The binder, a nanobody, covers a surface of strands and loops on a DUF2577 domain-containing protein from Clostridium, where exposed valine, proline and tyrosine side chains lie among charged and polar ones. Every structure and binding effect described here is computed rather than measured.

Target sequence: MFKDRENIAPPNFLIGKVVTLDPIKISINNGAAYFTEGQNLKVCETLKTMTGTIIVNGESQTFSIKRDLNENDEILCFPLNNKYFIAFDKI

Starting binder: QVQLVESGGGLVQSGDSLRLSCTASGRISSISLMGWYRQAPGKRRELVADIMSSGNTNYADSVKGRFTISRDNTKDTVYLQMNSLKPEDTAVYYCNAFIEEIHKHYWGKGTQVTVSS

Folding the sequences together gives this model.
């Protein structure tokens, strides 16, 4: 892999676990910290219901895909800044 | 099995204060996180505030500066002091206790808070 930089630390990815679903809350490091959507957690749209359009027989159709997120699911997470964590995807 | 018993709800006027309490009982390992959620009719349940056993707190933006969460670990009790209440605070308030070691939630049955203008 080509890199234009040197001495780059690895990304601070963490595995979080889903604590609640409404709102979404994630536990980091076995309860050392908790992050909640709408407060200090931003959840990527791909973890939620996705909508879009697709062409079927030359006609545009709408579709909806609902991600089935459950308590205790493992989520790839990383910090955005001093205030927010990002919940990126299920693993 | 853990049971949560809430108290302190009621009908008050705008600007009044209420104090909710919730006590956990039963056979309990350490409760990692205790908190308060609320749900108004036709709305999604939302987090109001929670508090870790360490004392670290988190608040919804809508209640910051007005509500204070506190916890007595020796009694497994969490409190919510609600000051400067607004009609928008009207909801059923639910206590939650989370035990990280077994990844289990326990919920109270809820207590109604109604704030008239």
């Amino acid at each position: 892999m080509f890199k234009d930089r040197e001495n780059i630390a690895p990304p601070n990815f963490l595995i979080g676990k889903v604590v609640t679903l409404d709102p979404i809350k994630i536990s980091i490091n076995n309860g050392a910290a908790y992050f909640t959507e709408g407060q200090n957690l931003k959840v990527c749209e791909t973890l939620k219901t996705m909508t879009g359009t697709i062409i079927v027989n030359g006609e545009s159709q709408t579709f909806s895909i609902k991600r089935d997120l459950n308590e205790n699911d493992e989520i790839l997470c990383f910090p955005l800044n001093n205030k927010y964590f990002i919940a990126f995807d299920k693993i | 099995q853990v049971q949560l018993v809430e108290s302190g709800g009621g009908l008050v006027q705008s600007g009044d204060s209420l104090r909710l309490s919730c006590t956990a009982s039963g056979r309990i390992s350490s409760i990692s996180l205790m908190g308060w959620y609320r749900q108004a009719p036709g709305k999604r349940r939302e987090l109001v505030a929670d508090i870790m056993s360490s004392g670290n707190t988190n608040y919804a933006d809508s209640v910051k500066g007005r509500f204070t969460i506190s916890r007595d670990n020796t009694k497994d009790t969490v409190y919510l002091q609600m000051n400067s209440l607004k009609p928008e605070d009207t909801a059923v308030y639910y206590c939650n206790a989370f035990i990280e070691e077994i990844h289990k939630h326990y919920w109270g049955k809820g207590t109604q808070v109604t704030v008239s203008s």

Residues are numbered sequentially along each chain, not by an antibody scheme, and belong to the binder unless labelled as the target's. Each step modifies the running best.

Problem: In CDR2, Asn58 hydrogen-bonds to target Gln39. Should Asn58Asp go into the affinity-maturation round?

Solution: Yes; it is predicted to boost binding and joins the running best. Asp58 only grazes target Gln39 and Asn40, but the Tyr59 backbone now bonds to that glutamine, Met52 meets target Ala32, and His105 meets target Glu71. The new charge or these adjustments may be responsible.

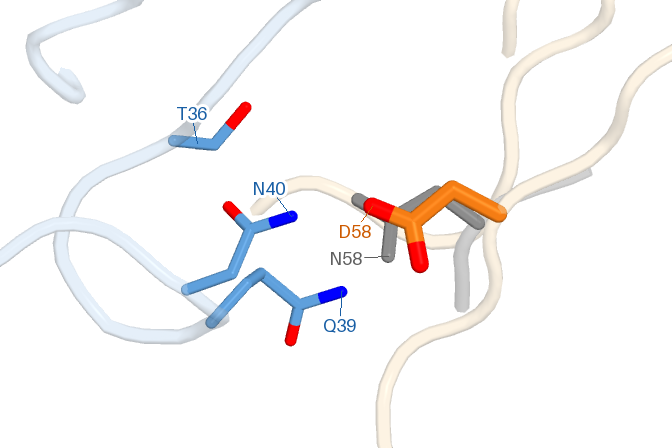
Asn58Asp, with the old side chain gray, the new one orange, and target Thr36, Gln39 and Asn40 blue. These views use one predicted model apiece and draw its polar contacts as dashes; only those that persist from model to model count as bonds in the text.

Problem: Met52 in CDR2 rests against target Ala32 and Tyr34. Does Met52Ile favour binding or disfavour it?

Solution: The prediction disfavours it, so Met52 stays. Isoleucine reaches only target Tyr34, and framework Tyr37 loses target Pro23 and Lys25. Methionine's longer, flexible chain probably fits better.

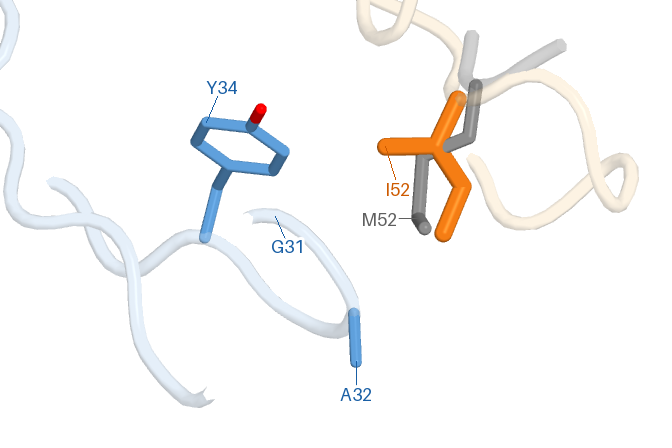
Met52Ile beside target Gly31, Ala32 and Tyr34.

Problem: In CDR1, Ser32 grazes target Tyr34, and Leu33 lies against target Lys25 and Tyr34; in CDR2, the Tyr59 backbone bonds to target Gln39. How is binding affected by Ser32Asn, Leu33Ile and Tyr59Ile together?

Solution: Positively, as modelled, and all three are carried forward. Asn32 settles against target Tyr34, Ile33 keeps leucine's partners, and Ile59 loses the backbone bond. Asp58 gains a salt bridge to target Lys25 and a hydrogen bond to target Thr36, which may help, though no single substitution can be credited.

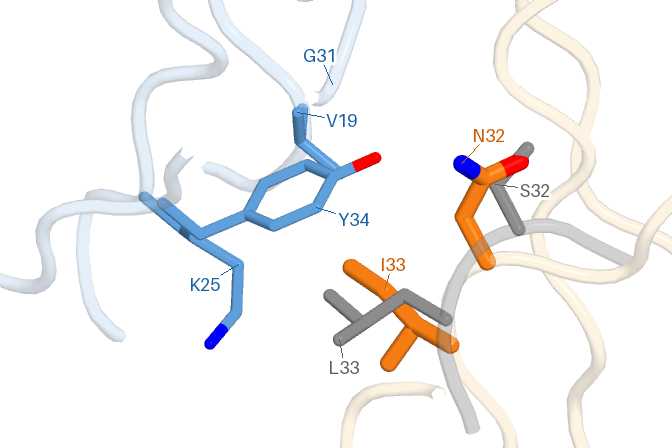
Leu33Ile and Ser32Asn with target Val19, Lys25, Gly31 and Tyr34.

Problem: Phe98 in CDR3 covers target Val19. Is Phe98Val good or bad news for binding?

Solution: Very bad news, the prediction says, and Phe98 stays. Valine scarcely reaches target Val19, the binder shifts, and Glu100 and His103 lose packing contacts. The large ring apparently helps seat CDR3.

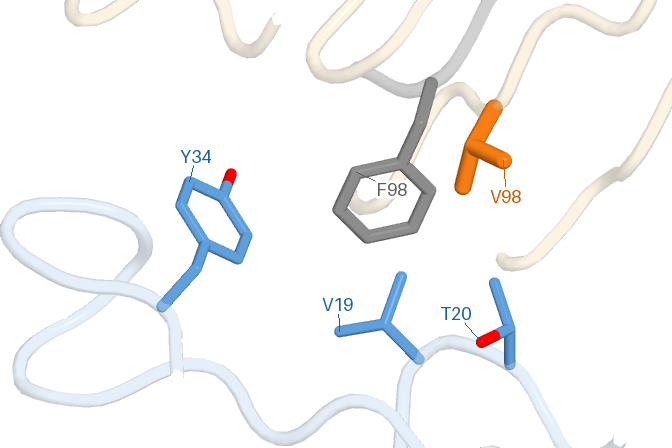
Phe98Val near target Val19, Thr20 and Tyr34.

Problem: Asp58 pairs with target Lys25, hydrogen-bonds to target Thr36 and touches target Gln39. Were the binder to carry Asp58Asn, how would it fare?

Solution: It is expected to fare far worse than the running best, which keeps Asp58. Asparagine still touches target Gln39 but offers target Lys25 only a hydrogen bond and loses target Thr36. Since the shapes are similar, charge probably matters.

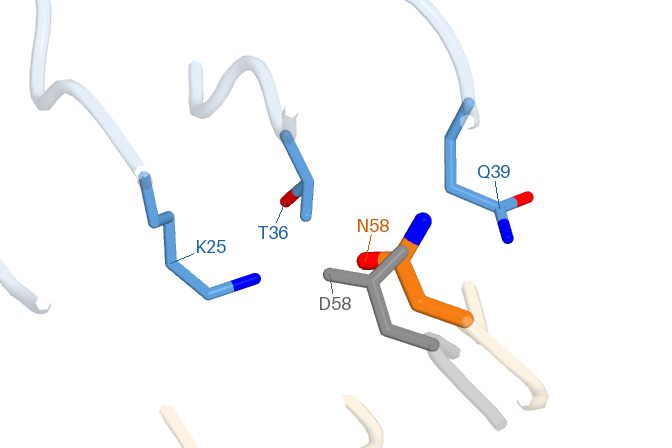
Asp58Asn with target Lys25, Thr36 and Gln39.

Problem: Ile33 contacts target Lys25 and Tyr34, while Ser29 in CDR1 and Ile99 in CDR3 have no lasting partner. Do Ser29Tyr, Ile33Leu and Ile99Glu make the association more or less stable?

Solution: Less stable, as computed, so none is kept. Leu33 has the same partners, Tyr29 and Glu99 find none, and His103 loses target Lys17 and the backbone of target Val18. CDR3 may be disturbed, but the cause is not isolated.

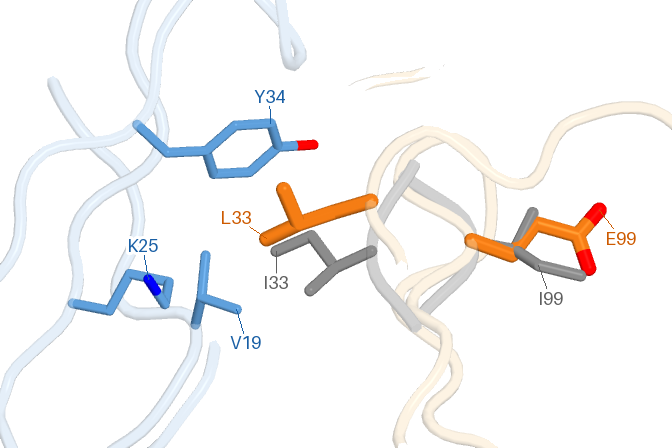
Ile33Leu and Ile99Glu with target Val19, Lys25 and Tyr34.

Problem: Asn32 leans on target Tyr34. Does Asn32Asp belong in the maturation round?

Solution: It is optional; predicted binding seems unaffected, and Asn32 stays. Aspartate only brushes the ring, suggesting that this contact contributes little.

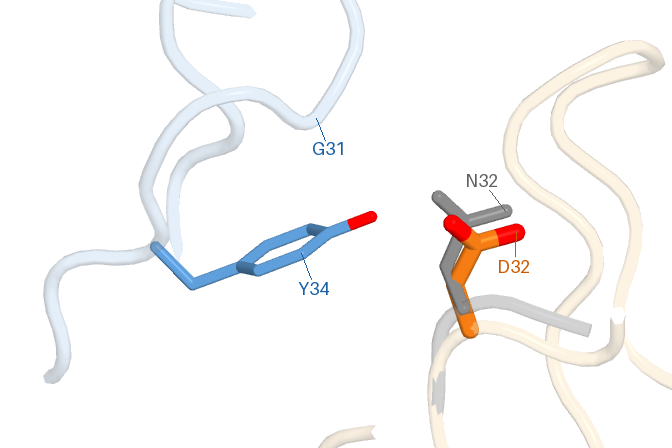
Asn32Asp beside target Gly31 and Tyr34.

Problem: Ile59 just reaches target Gln39. Does Ile59Phe help binding or hinder it?

Solution: Neither, it seems from the prediction, and Ile59 remains. Phenylalanine makes no lasting target contact, so its extra bulk probably goes unused.

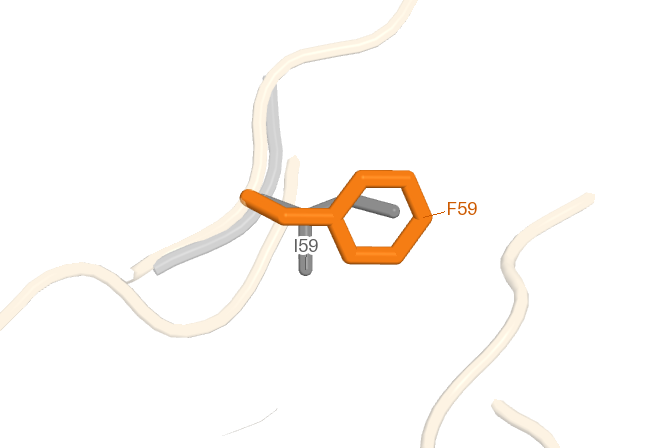
Ile59Phe, with no target residue close enough to draw.

Problem: Ile33 sits against target Lys25 and Tyr34. How does Ile33Lys affect binding?

Solution: Very negatively, by prediction, and it is dropped. The variant cannot be placed reliably on the target. A positive charge in this hydrophobic contact, beside target Lys25, is a plausible cause.

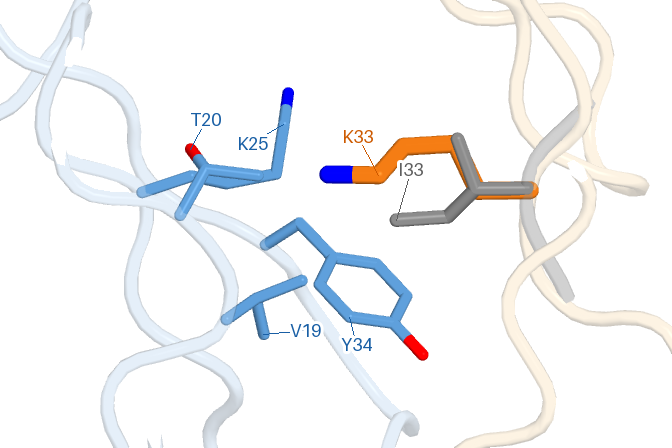
Ile33Lys laid onto the earlier design's pose, with target Val19, Thr20, Lys25 and Tyr34.

Problem: His105 in CDR3 rests on target Val19 and hydrogen-bonds to its backbone. Is His105Ser good or bad news for binding?

Solution: Good news, as modelled, and it enters the running best. Serine keeps the hydrogen bond, Tyr37 regains target Pro23 and Lys25, and framework Arg44 pairs with target Glu37, although Ile33's packing and Asp58's salt bridge with target Lys25 are lost. The smaller residue may let the framework settle differently.

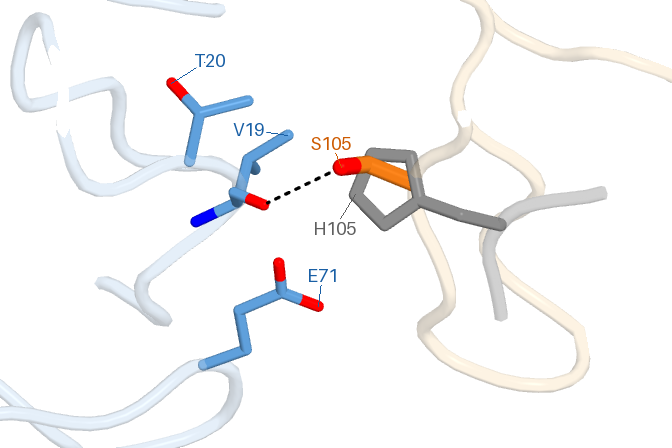
His105Ser near target Val19, Thr20 and Glu71.

Problem: Lys104 in CDR3 has no persistent target contact. How would a binder carrying Lys104Arg fare?

Solution: Far worse than the running best, by prediction, so Lys104 stays. Arginine finds no partner either, while Arg44 loses target Glu37 and Arg45 loses target Pro23. Local contacts do not explain the drop.

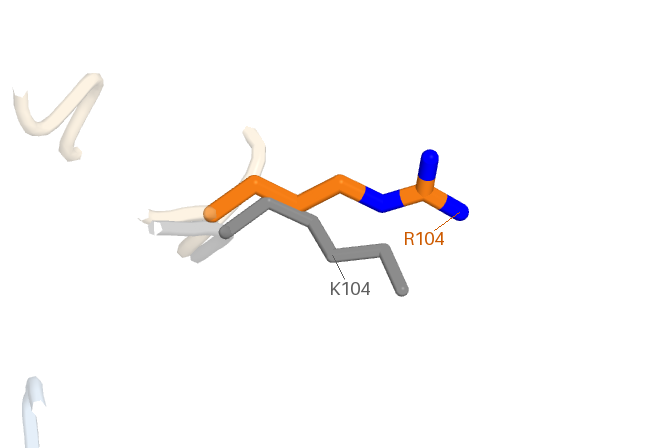
Lys104Arg, with no target residue within drawing range.

Problem: The Ile59 backbone bonds to target Gln39, Asn96 in CDR3 grazes target Thr20, and Ser105 bonds to the backbone of target Val19. Do Ile59Leu, Asn96Ile and Ser105Ala change the stability of the association?

Solution: Yes, it is computed to be much less stable, and all are discarded. No dependable binding arrangement emerges. Losing the serine hydroxyl could contribute, but the three effects cannot be separated.

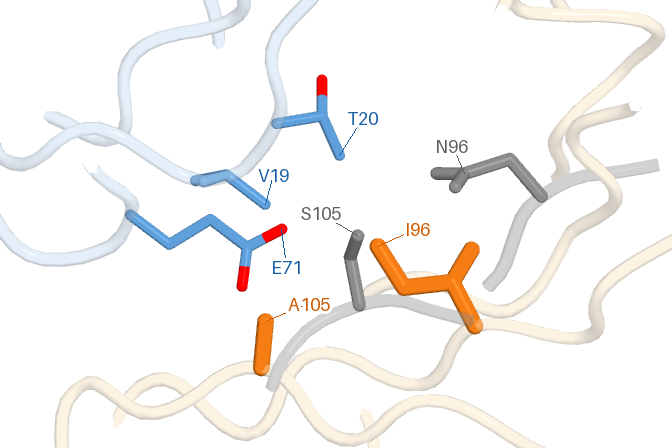
Ser105Ala and Asn96Ile with target Val19, Thr20 and Glu71.

Problem: Asp58 now hydrogen-bonds to target Gln39 and Asn40. Should Asp58Asn go into the maturation round on this background?

Solution: No; it is predicted to undermine binding severely, leaving the binder's placement uncertain. The carboxylate seems important even without a direct salt bridge.

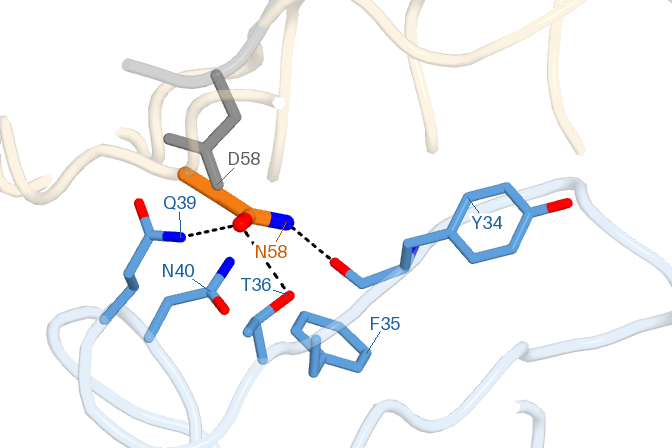
Asp58Asn with target Tyr34, Phe35, Thr36, Gln39 and Asn40.

Problem: Asn32 now only skims target Tyr34. Does Asn32Ser favour binding or disfavour it?

Solution: Neither, as far as the prediction shows, and Asn32 stays. Serine skims the same ring, again suggesting a tolerant position.

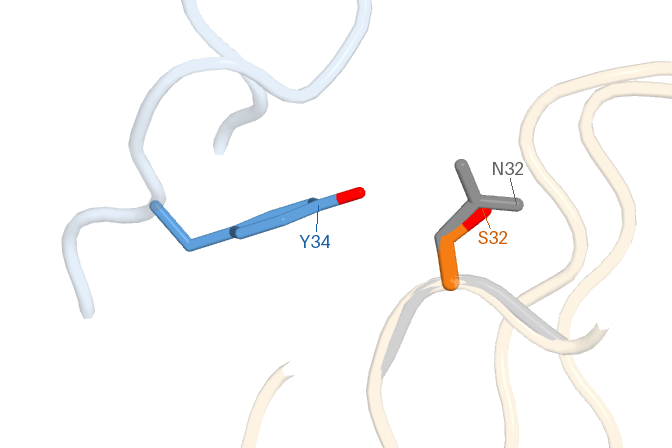
Asn32Ser beside target Tyr34.

Problem: Asp50 in CDR2 forms a salt bridge with target Lys25. How is binding affected by Asp50Val?

Solution: Predicted binding suffers greatly, so Asp50 is retained. No trustworthy pose is found, plausibly because valine leaves the lysine's charge uncompensated within the interface.

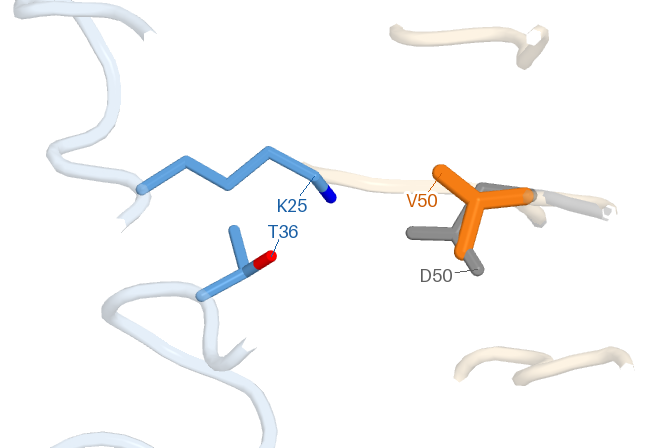
Asp50Val laid onto the earlier design's pose, with target Lys25 and Thr36.

Problem: Met52 lies against target Tyr34. What news does Met52Arg bring for binding?

Solution: Very bad news, as computed, and it is rejected. Arginine holds no target residue steadily, and Asp58 loses target Gln39. Length alone seems insufficient; the site apparently prefers a flexible, nonpolar chain.

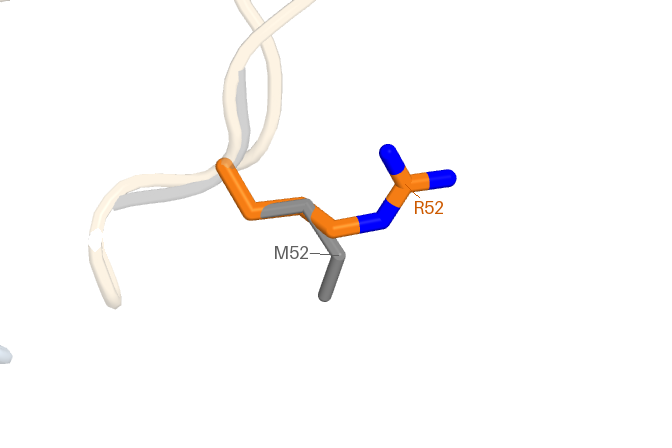
Met52Arg, with the old binder laid onto the new pose and no target residue near enough to draw.

Problem: Asn96 lightly touches target Thr20. Were the binder to carry Asn96Tyr, how would it compare with the running best?

Solution: It is expected to bind far worse, so Asn96 stays. Tyrosine packs against target Thr20, but Tyr37 loses target Pro23 and Lys25, and Arg44 trades target Glu37 for target Asp22. The bulky ring may displace the framework.

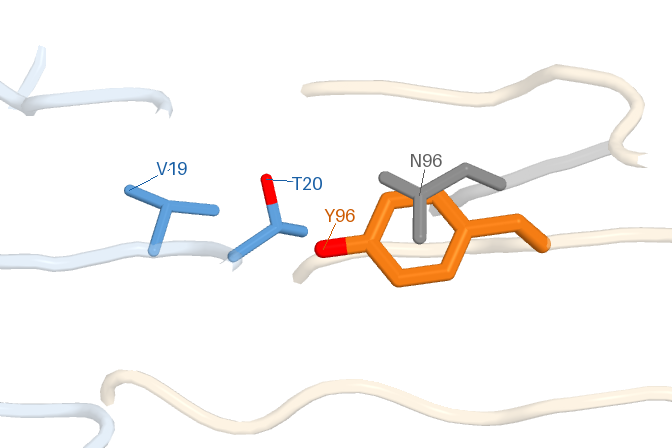
Asn96Tyr near target Val19 and Thr20.

Problem: Asn32 brushes target Tyr34, Asp58 bonds to target Gln39 and Asn40, and Ser105 bonds to the backbone of target Val19. Do Asn32Lys, Asp58Thr and Ser105Gly make the association more or less stable?

Solution: Far less stable, by prediction, and none is adopted. The binder has no reliable placement. Losing Asp58 fits the earlier steps as an explanation, though the other substitutions may contribute.

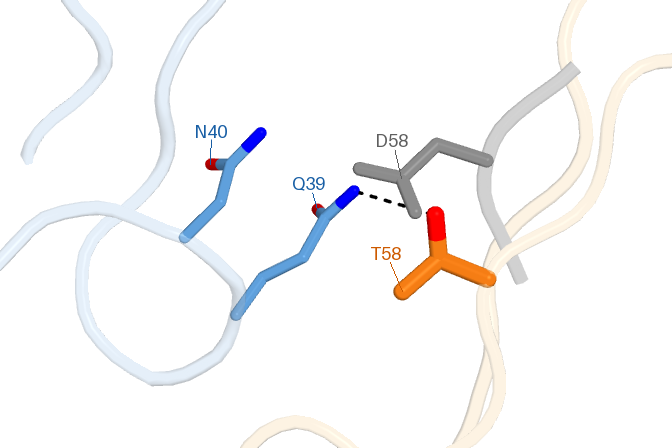
Asp58Thr with target Gln39 and Asn40.

Problem: Asp50 pairs with target Lys25, Asp58 bonds to target Gln39 and Asn40, and Asn96 grazes target Thr20. Should Asp50Asn, Asp58Gln and Asn96Ser go into the maturation round?

Solution: No; together they sharply weaken predicted binding, and no convincing pose results. Removing both negative charges is the likely reason, although this step isolates neither.

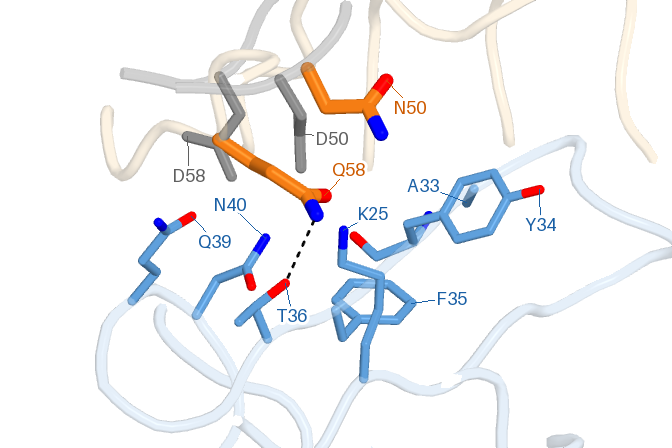
Asp58Gln and Asp50Asn with target residues including Lys25, Tyr34, Thr36, Gln39 and Asn40.

The overall best carries Ser32Asn, Leu33Ile, Asn58Asp, Tyr59Ile and His105Ser. It is predicted to bind far better than the start, with moderate confidence in the modelled interface.

Final binder: QVQLVESGGGLVQSGDSLRLSCTASGRISSINIMGWYRQAPGKRRELVADIMSSGNTDIADSVKGRFTISRDNTKDTVYLQMNSLKPEDTAVYYCNAFIEEIHKSYWGKGTQVTVSS

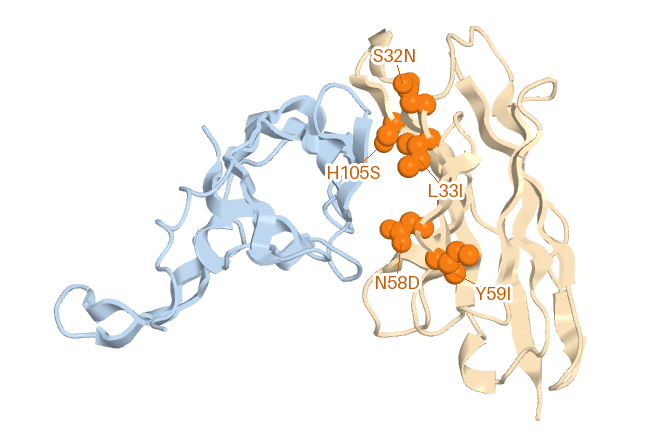
The final complex, with the target pale blue, the binder pale orange and the substituted side chains as orange spheres.

Against this target, the predictions favour two aspartates in CDR2: Asp50 for target Lys25, and Asp58 beside target Gln39 and Asn40. They favour nonpolar cover for target Tyr34 from Ile33 and flexible Met52, a large ring at 98 over target Val19, and a small hydrogen-bonding serine at 105. Tyr37, Arg44, Glu100 and His103 add polar contacts, though no step substitutes them. Positions 32 and 59 tolerate the single substitutions tried. The predictions argue against neutralising either aspartate, placing positive charge at 33 or 52, shrinking Phe98, putting a bulky ring at 96, or exchanging Lys104 for arginine.